Q: The target is a putative NADPH-quinone reductase (modulator of drug activity B) from Pseudomonadota: MTTLLLLAHPDLEASRVNRALLKGLQSLSDLEIADLYALYPDNRIDPQAEIDRLLRADRLVLQFPLFWYSTPPLLKLWEDVVLTPMFYQEPDLGISTAGLPVLAATTTGGPSASYHPESRIGLTIDDLFASLKATTRRCGWHWQSPFAVHDVRNLDDRSLAKAVDDYRSTIVSFVTLSRISTAA

The starting design is a 68-residue minibinder: QKFTAKEQIALAAVEEMIERYKKKAAKAKSPEDREKLFEKYKKRAKRIGLGLSKALQKKLAKKMEKAR

The predicted pose of the binder on its target:
Amino acid sequence: MTTLLLLAHPDLEASRVNRALLKGLQSLSDLEIADLYALYPDNRIDPQAEIDRLLRADRLVLQFPLFWYSTPPLLKLWEDVVLTPMFYQEPDLGISTAGLPVLAATTTGGPSASYHPESRIGLTIDDLFASLKATTRRCGWHWQSPFAVHDVRNLDDRSLAKAVDDYRSTIVSFVTLSRISTAA
Amino acid sequence: QKFTAKEQIALAAVEEMIERYKKKAAKAKSPEDREKLFEKYKKRAKRIGLGLSKALQKKLAKKMEKAR
């Protein structure tokens, strides 16, 4: 059983929090990390390679910083060049992925209070992912409540350690629950 | 019997795919075109089997070859 983590960070080395989140997952043996910006620095995604990577996955995690209330652009490009052939040109491939659990994991510069119905923008993290949720549901996949780490420029070491532990626990619980339901 | 839920979905997808293959194969205009079509669907069945058990991969390959 494989959990695929697509990492979409254009400058991972500059991100203390995203690096720490990934480091906290190194002990997980069933995790495949695909660093999209490292794999495709020229934005030329290989659709067939990424389709095969996705077909191997039993669970999908999308890890990215929130850029202008959305994903970085290479993750959107991945959606366009992977999902179109899988669901429109060769739909047998897409059908075979029915029920794929999907977790979005994002980091934000703003505090959690900025992503609340009573905030200035009036939208939660989940609201901001409405199009991504719709995409995953259109694919027949199972959208999970997003994971978020807020206020990343002001996060002290203890809070970062807790976020890392919470992320690991979320992924372990996500993996364990799906394994139980697929063993039947 | 011992296939996971994901493996059961993949098996059902390949079974439906084989029915579509048979309909297209019946309309093939030459033996060469039919063989090209078969190889396309055989490759697709193998891709659907990625990351699945060896037992299911063998079953998918056998079902696909039987449909030739």
């Amino acid at each position: 059983m494989t959990t695929l983590l697509l990492l979409a960070h254009p400058d991972l080395e500059a991100s203390r929090v995203n690096r720490a989140l990934l480091k906290g997952l190194q002990s997980l043996s069933d995790l495949e990390i695909a660093d999209l910006y490292a794999l495709y620095p020229d934005n030329r995604i290989d659709p067939q390679a990424e389709i095969d990577r996705l077909l191997r996955a039993d669970r999908l995690v999308l890890q990215f910083p929130l850029f202008w209330y959305s994903t970085p652009p290479l993750l959107k490009l991945w959606e366009d060049v992977v999902l179109t052939p899988m669901f429109y040109q060769e739909p047998d491939l897409g059908i075979s992925t029915a029920g794929l659990p999907v977790l979005a994991a994002t980091t934000t510069g703003g505090p959690s209070a900025s992503y609340h119905p009573e905030s200035r923008i009036g939208l939660t993290i989940d609201d901001l992912f409405a199009s991504l949720k719709a995409t995953t549901r259109r694919c027949g996949w199972h959208w999970q409540s997003p994971f978020a780490v807020h206020d990343v420029r002001n996060l002290d070491d203890r809070s970062l350690a807790k976020a890392v532990d919470d992320y690991r626990s979320t992924i372990v619980s996500f993996v364990t629950l799906s394994r139980i339901s697929t063993a039947a | 019997q011992k296939f996971t839920a994901k493996e059961q979905i993949a098996l059902a997808a390949v079974e439906e795919m084989i029915e579509r293959y048979k309909k297209k194969a019946a309309k093939a205009k030459s033996p060469e075109d039919r063989e090209k079509l078969f190889e396309k669907y055989k490759k697709r069945a193998k891709r659907i089997g990625l990351g699945l058990s060896k037992a299911l991969q063998k079953k998918l390959a056998k079902k696909m070859e039987k449909a030739r």

How does it sit?

A: Every structure and binding outcome here is computed, and none is measured. From the binder's first helix, K6 reaches target A57 and D58, I9 and A13 rest on target S96, and M17 and R20 meet target D92. From its second helix, R44 and R47 pair with acidic target residues, while I48 lies against target D92 and S96. Binder L50, in the following loop, touches target D52, L55 and R56.

Q: The first step is I9V+A13V. In helix 1, I9 touches target S96 and A98, and A13 touches S96. Would ordering this give me a better binder?

A: Yes, a better predicted binder, and it becomes the template for further swaps. V9 keeps S96 but gives up A98, while V13 reaches target D92 and I95 as well as S96. Valine may fill space that alanine leaves empty, though the swaps share the credit.

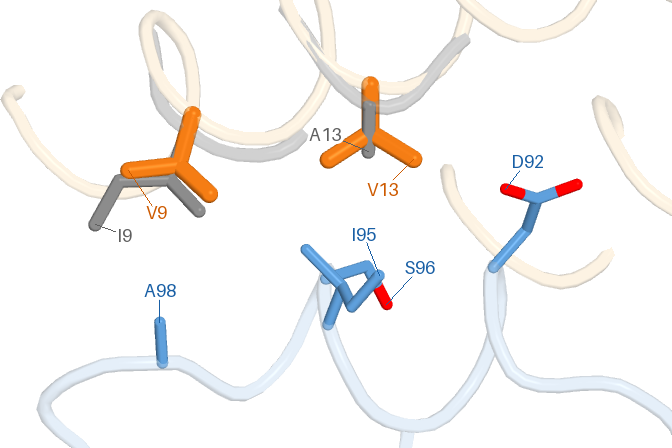
I9V+A13V near target D92, I95, S96 and A98, with old side chains gray, new ones orange and target residues blue. Each close-up shows one of several predicted models, with close polar atoms joined by dashes; the discussion ignores those that don't recur across predictions.

Q: A5 in helix 1 touches target S181. R44 in helix 2 forms salt bridges with target E90 and D92 and lies against L93. If we make A5L+R44L, do we lose affinity?

A: Yes, predicted affinity falls sharply, and no reliable binding pose emerges. Leucine cannot pair with acidic groups as arginine does, a likely cause, though A5L may contribute.

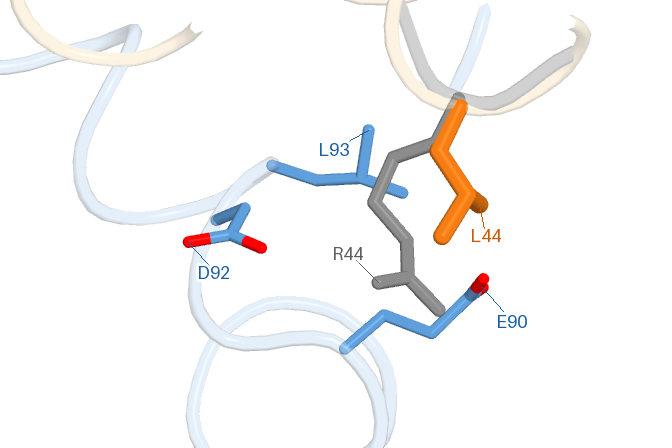
R44L beside target E90, D92 and L93, with the variant overlaid on the template's pose.

Q: Rate V13A+K63L as positive, negative or null for affinity. V13 touches target D92, I95 and S96, while K63 in helix 3 has no lasting target contact.

A: Negative, by the prediction. A13 loses D92, and L63 stays clear of the target. Although binder K6 now presses against target D58 and V9 reaches A98, the result fits a preference for valine's extra bulk at 13. K63L could also matter.

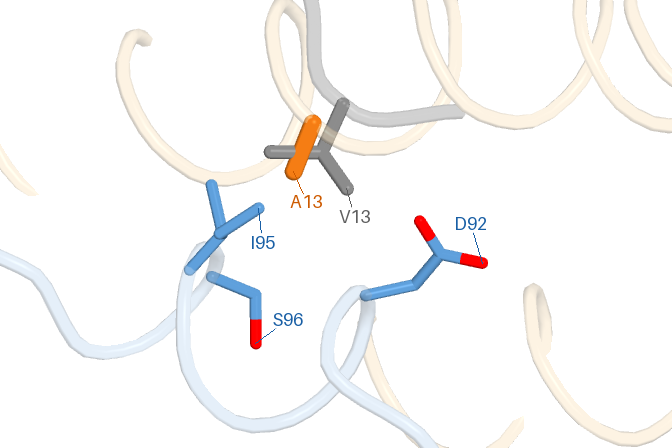
V13A beside target D92, I95 and S96.

Q: R20 in helix 1 forms a salt bridge with target D92, and R44 bridges to both E90 and D92. Does R20K+R44M strengthen or weaken the complex?

A: It weakens the modelled complex greatly, leaving no dependable pose. Methionine removes a charge, and lysine keeps one but lacks arginine's broad hydrogen-bonding head. Either could undermine the pairing with this acidic patch.

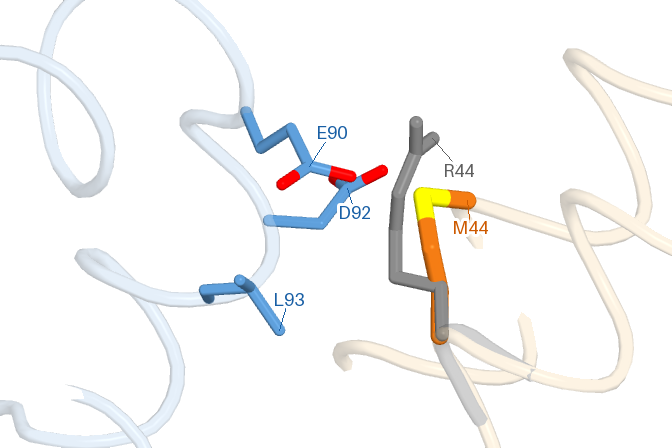
R44M near target E90, D92 and L93, with the variant placed on the template's pose.

Q: F3, in the binder's opening loop, makes no steady contact with the target. Can F3Y out-bind the template?

A: Yes, it is predicted to, and it becomes the template. Y3 also stays off the target. Binder K6 gains a hydrogen bond to the backbone of target L55, while binder L50 loses touch with R56. The added hydroxyl may act indirectly, but the contacts do not show how.

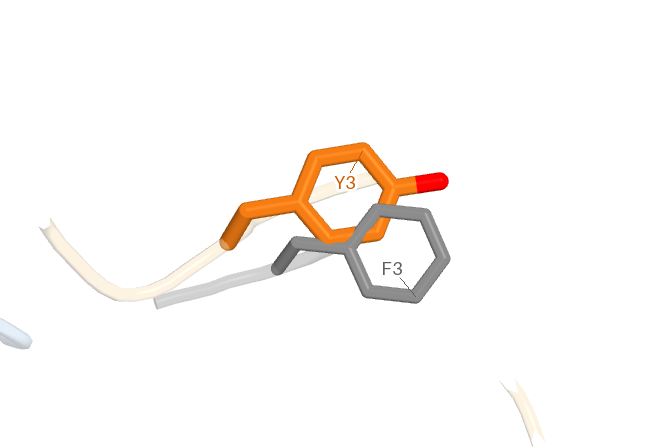
F3Y, with no target residue near enough to draw.

Q: R20 pairs with target D92, and loop residue L50 now rests on target D52 and L55. Is R20F+L50F bad news for binding?

A: Yes, very bad news in the prediction, with no trustworthy pose. Phenylalanine cannot form the salt bridge at 20, and its ring may fit poorly at 50. The two effects cannot be separated.

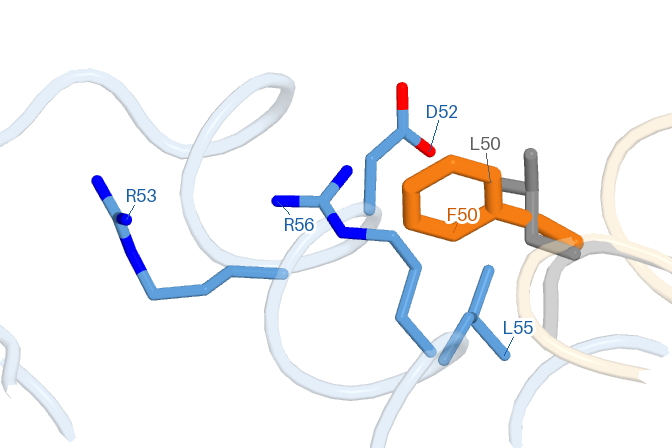
L50F near target D52, R53, L55 and R56, with the variant overlaid on the template's pose.

Q: V13 touches target D92, I95 and S96, and M17, a helical turn along, touches D92. Would ordering V13Y+M17N get me a better binder?

A: No, a far worse predicted binder, without a credible pose. Tyrosine may be too large for valine's place, and asparagine is shorter and more polar than methionine, so either may spoil the packing.

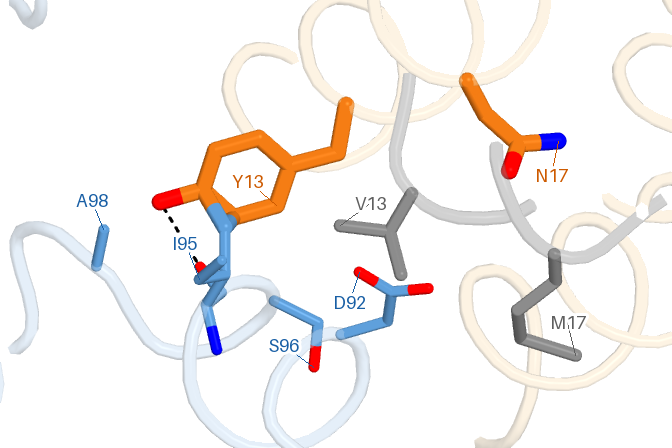
V13Y+M17N near target D92, I95, S96 and A98.

Q: Neither A12 in helix 1 nor L60 in helix 3 holds a steady target contact. Does A12K+L60F cost us affinity?

A: No, we gain predicted affinity, and both swaps join the template. Neither new residue engages the target, although binder L50 regains target R56. Lysine might suit this generally acidic surface, or phenylalanine might firm up the binder's fold, but the contacts establish neither.

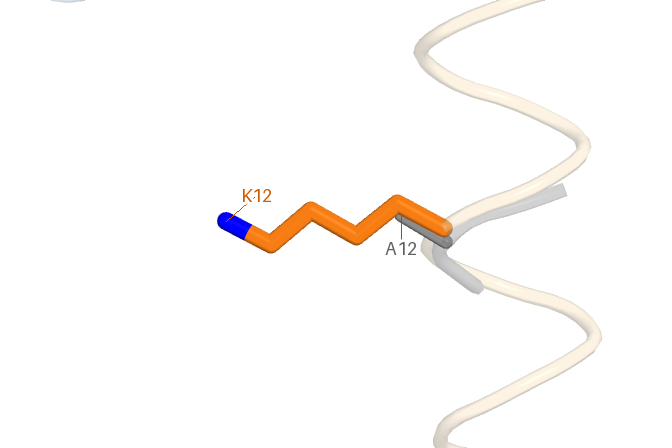
A12K, with no target residue close enough to show.

Q: How does R44Y rate: positive, negative or null? R44 bridges to target E90 and D92 and lies against D92 and L93.

A: Strongly negative, as computed. The binder adopts a different pose, where Y44 touches target D92, L93 and S96 without any salt bridge. This single swap suggests that packing cannot replace the charge at 44, which also fits the leucine and methionine variants.

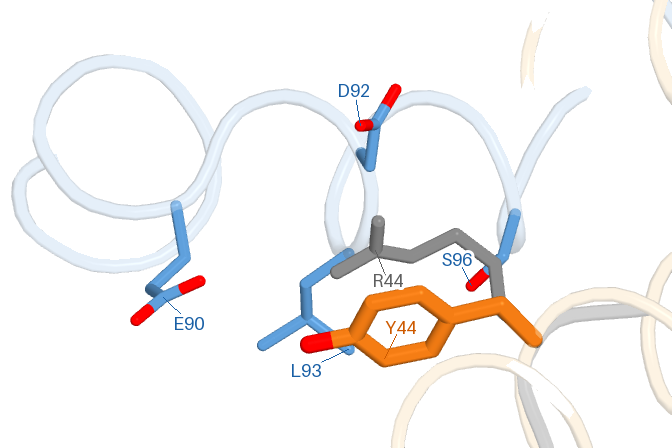
R44Y near target E90, D92, L93 and S96, with the old binder overlaid on the new pose.

Q: K6 in helix 1 hydrogen-bonds to the backbone of target L55 and A57 and pairs with D58. L50 touches target D52, L55 and R56. Does K6R+L50I strengthen or weaken the complex?

A: It weakens it in the prediction. R6 keeps the L55 bond and the D58 salt bridge and leans on D58, but loses the A57 bond. I50 touches the same residues as leucine. Lysine's compact tip may suit those backbone oxygens better, but either swap could be responsible.

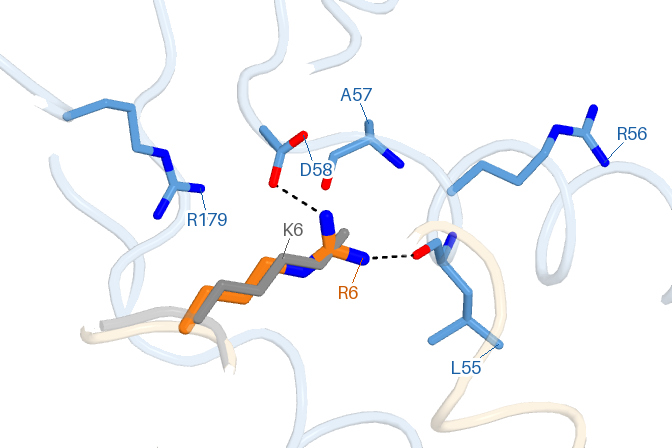
K6R among target L55, R56, A57, D58 and R179.

Q: R47 in helix 2 hydrogen-bonds to target Q48, forms salt bridges with D52 and E90, and rests on L93. Can R47I out-bind the template?

A: No, it is predicted to fall far short. I47 touches target L55 and L93, but the hydrogen bond and salt bridges vanish. Binder I48 gains target L93, while L50 loses R56. The added nonpolar contact apparently cannot repay the lost polar network.

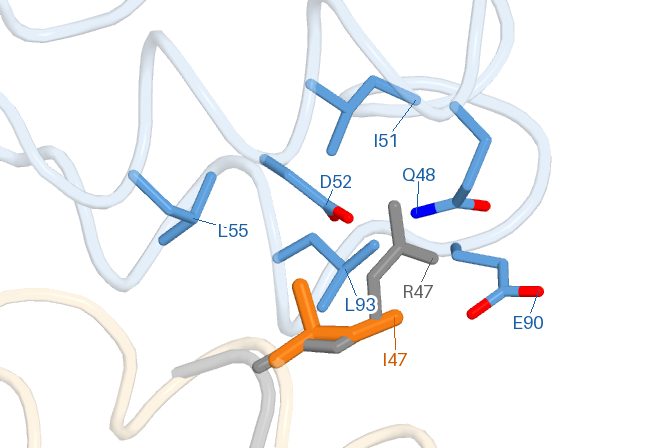
R47I among target Q48, I51, D52, L55, E90 and L93.

Q: R20 pairs with target D92, and binder G51, in the loop, only grazes target R56. Is R20L+G51A bad news?

A: Yes, the predicted loss is large, and no convincing pose remains. Leucine removes the charge facing D92, while alanine may restrict a turn that glycine allows. Either could explain it.

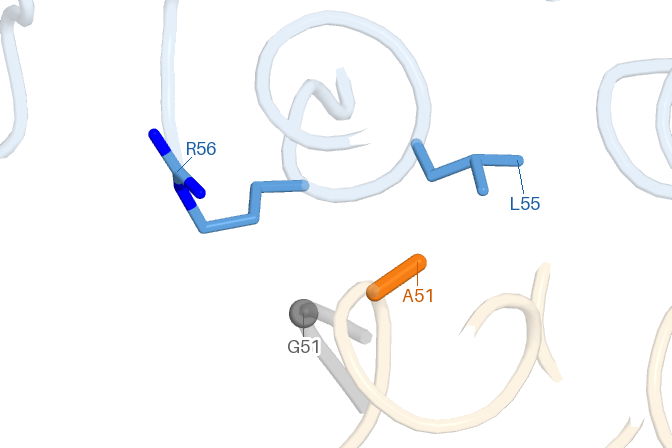
G51A beside target L55 and R56.

Q: L50 lies against target D52, L55 and R56. Would ordering L50Y give me a better binder?

A: No, a worse one by the prediction. Y50 touches the same residues, so the contacts alone do not explain the drop. A flat ring may fit less well than leucine.

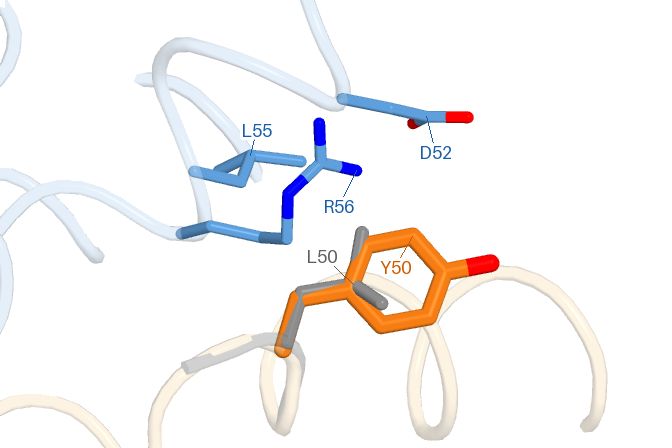
L50Y beside target D52, L55 and R56.

Q: If we make L50I alone, against that same D52, L55 and R56 patch, do we lose affinity?

A: Yes, predicted affinity falls. I50 keeps D52 and R56 but here loses target L55. Isoleucine matches leucine in size and branches nearer the backbone, so shape probably matters, as with tyrosine. This swap could also account for the K6R+L50I result, leaving K6R unresolved.

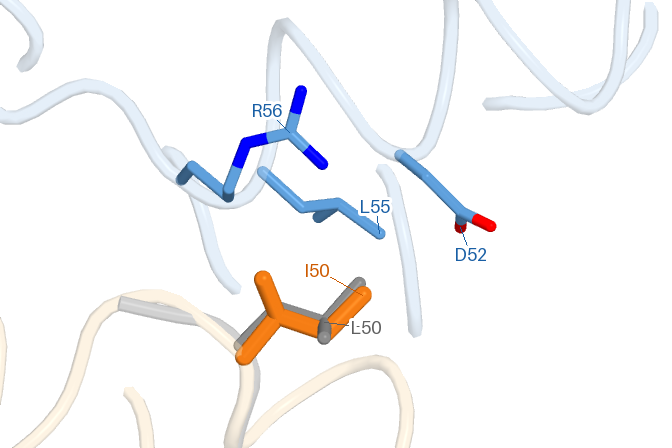
L50I beside target D52, L55 and R56.

Q: Rate A5V+R20H. In the present template, A5 has no steady target contact, and R20 bridges to target D92.

A: Heavily negative in the prediction, with no reliable pose. Histidine is shorter than arginine and mostly uncharged, so it probably cannot keep the bridge. Valine is also less suited to a helix than alanine and may share the blame.

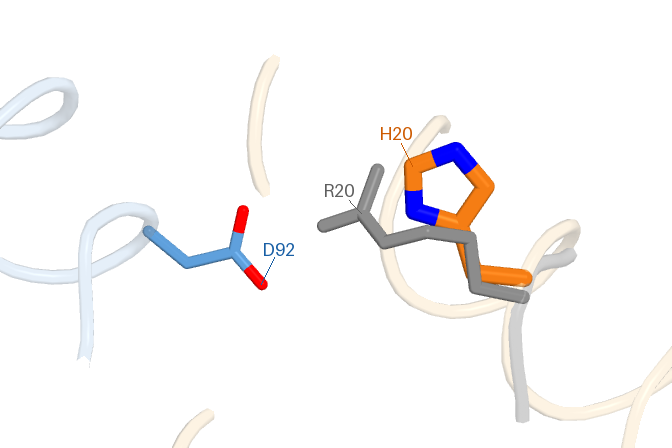
R20H near target D92, with the variant placed on the template's pose.

Q: V13 touches target D92, I95 and S96, while R44 engages E90, D92 and L93. Does V13N+R44Y strengthen or weaken the complex?

A: It greatly weakens the computed complex, and no pose is dependable. R44Y alone already brings a large predicted loss. A polar asparagine against target I95 may add to it, but that is not isolated.

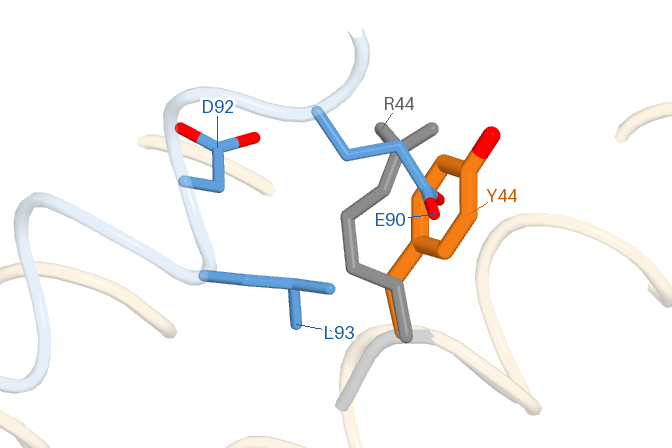
R44Y near target E90, D92 and L93, with the variant overlaid on the template's pose.

Q: Which design comes out best overall?

A: The template carrying F3Y+I9V+A12K+A13V+L60F, which is predicted to bind far better than the start and has a confidently modelled interface. Its sequence is: QKYTAKEQVALKVVEEMIERYKKKAAKAKSPEDREKLFEKYKKRAKRIGLGLSKALQKKFAKKMEKAR

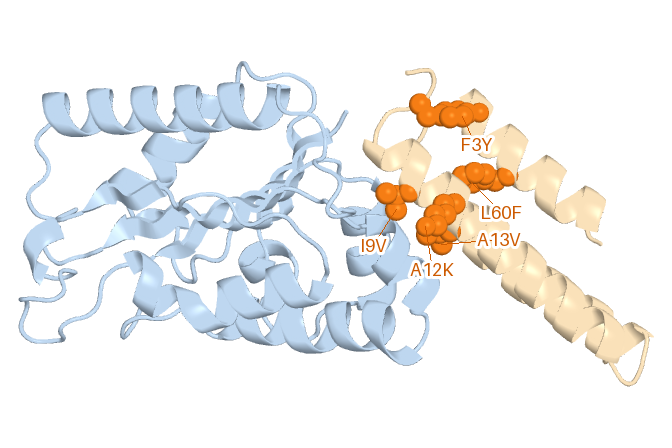
The whole final complex, with the target pale blue, the binder pale orange and side chains that differ from the start as orange spheres.

Q: What does this target want from a binder?

A: The predictions favor positive side chains facing its acidic residues. The clearest cases are binder R44, against target E90 and D92, and R47, against target Q48, D52 and E90. R20 at target D92 looks important too, since every variant replacing it loses a reliable pose, though each carries another swap. K6 serves target D58 and the nearby backbone.

Alongside those charges, the predictions favor modest nonpolar side chains: valine at binder 13 against target D92, I95 and S96, on evidence from paired swaps, and leucine at 50 against target D52, L55 and R56. Binder V9, M17 and I48 complete the packing around target D92 and S96, without being tested singly. Y3 and the K12 and F60 pair help in the predictions without steady target contact.

The predictions argue against trading the interface arginines for nonpolar or aromatic residues, against isoleucine or tyrosine at 50, and, more tentatively, against shrinking V13 or making it bulky or polar.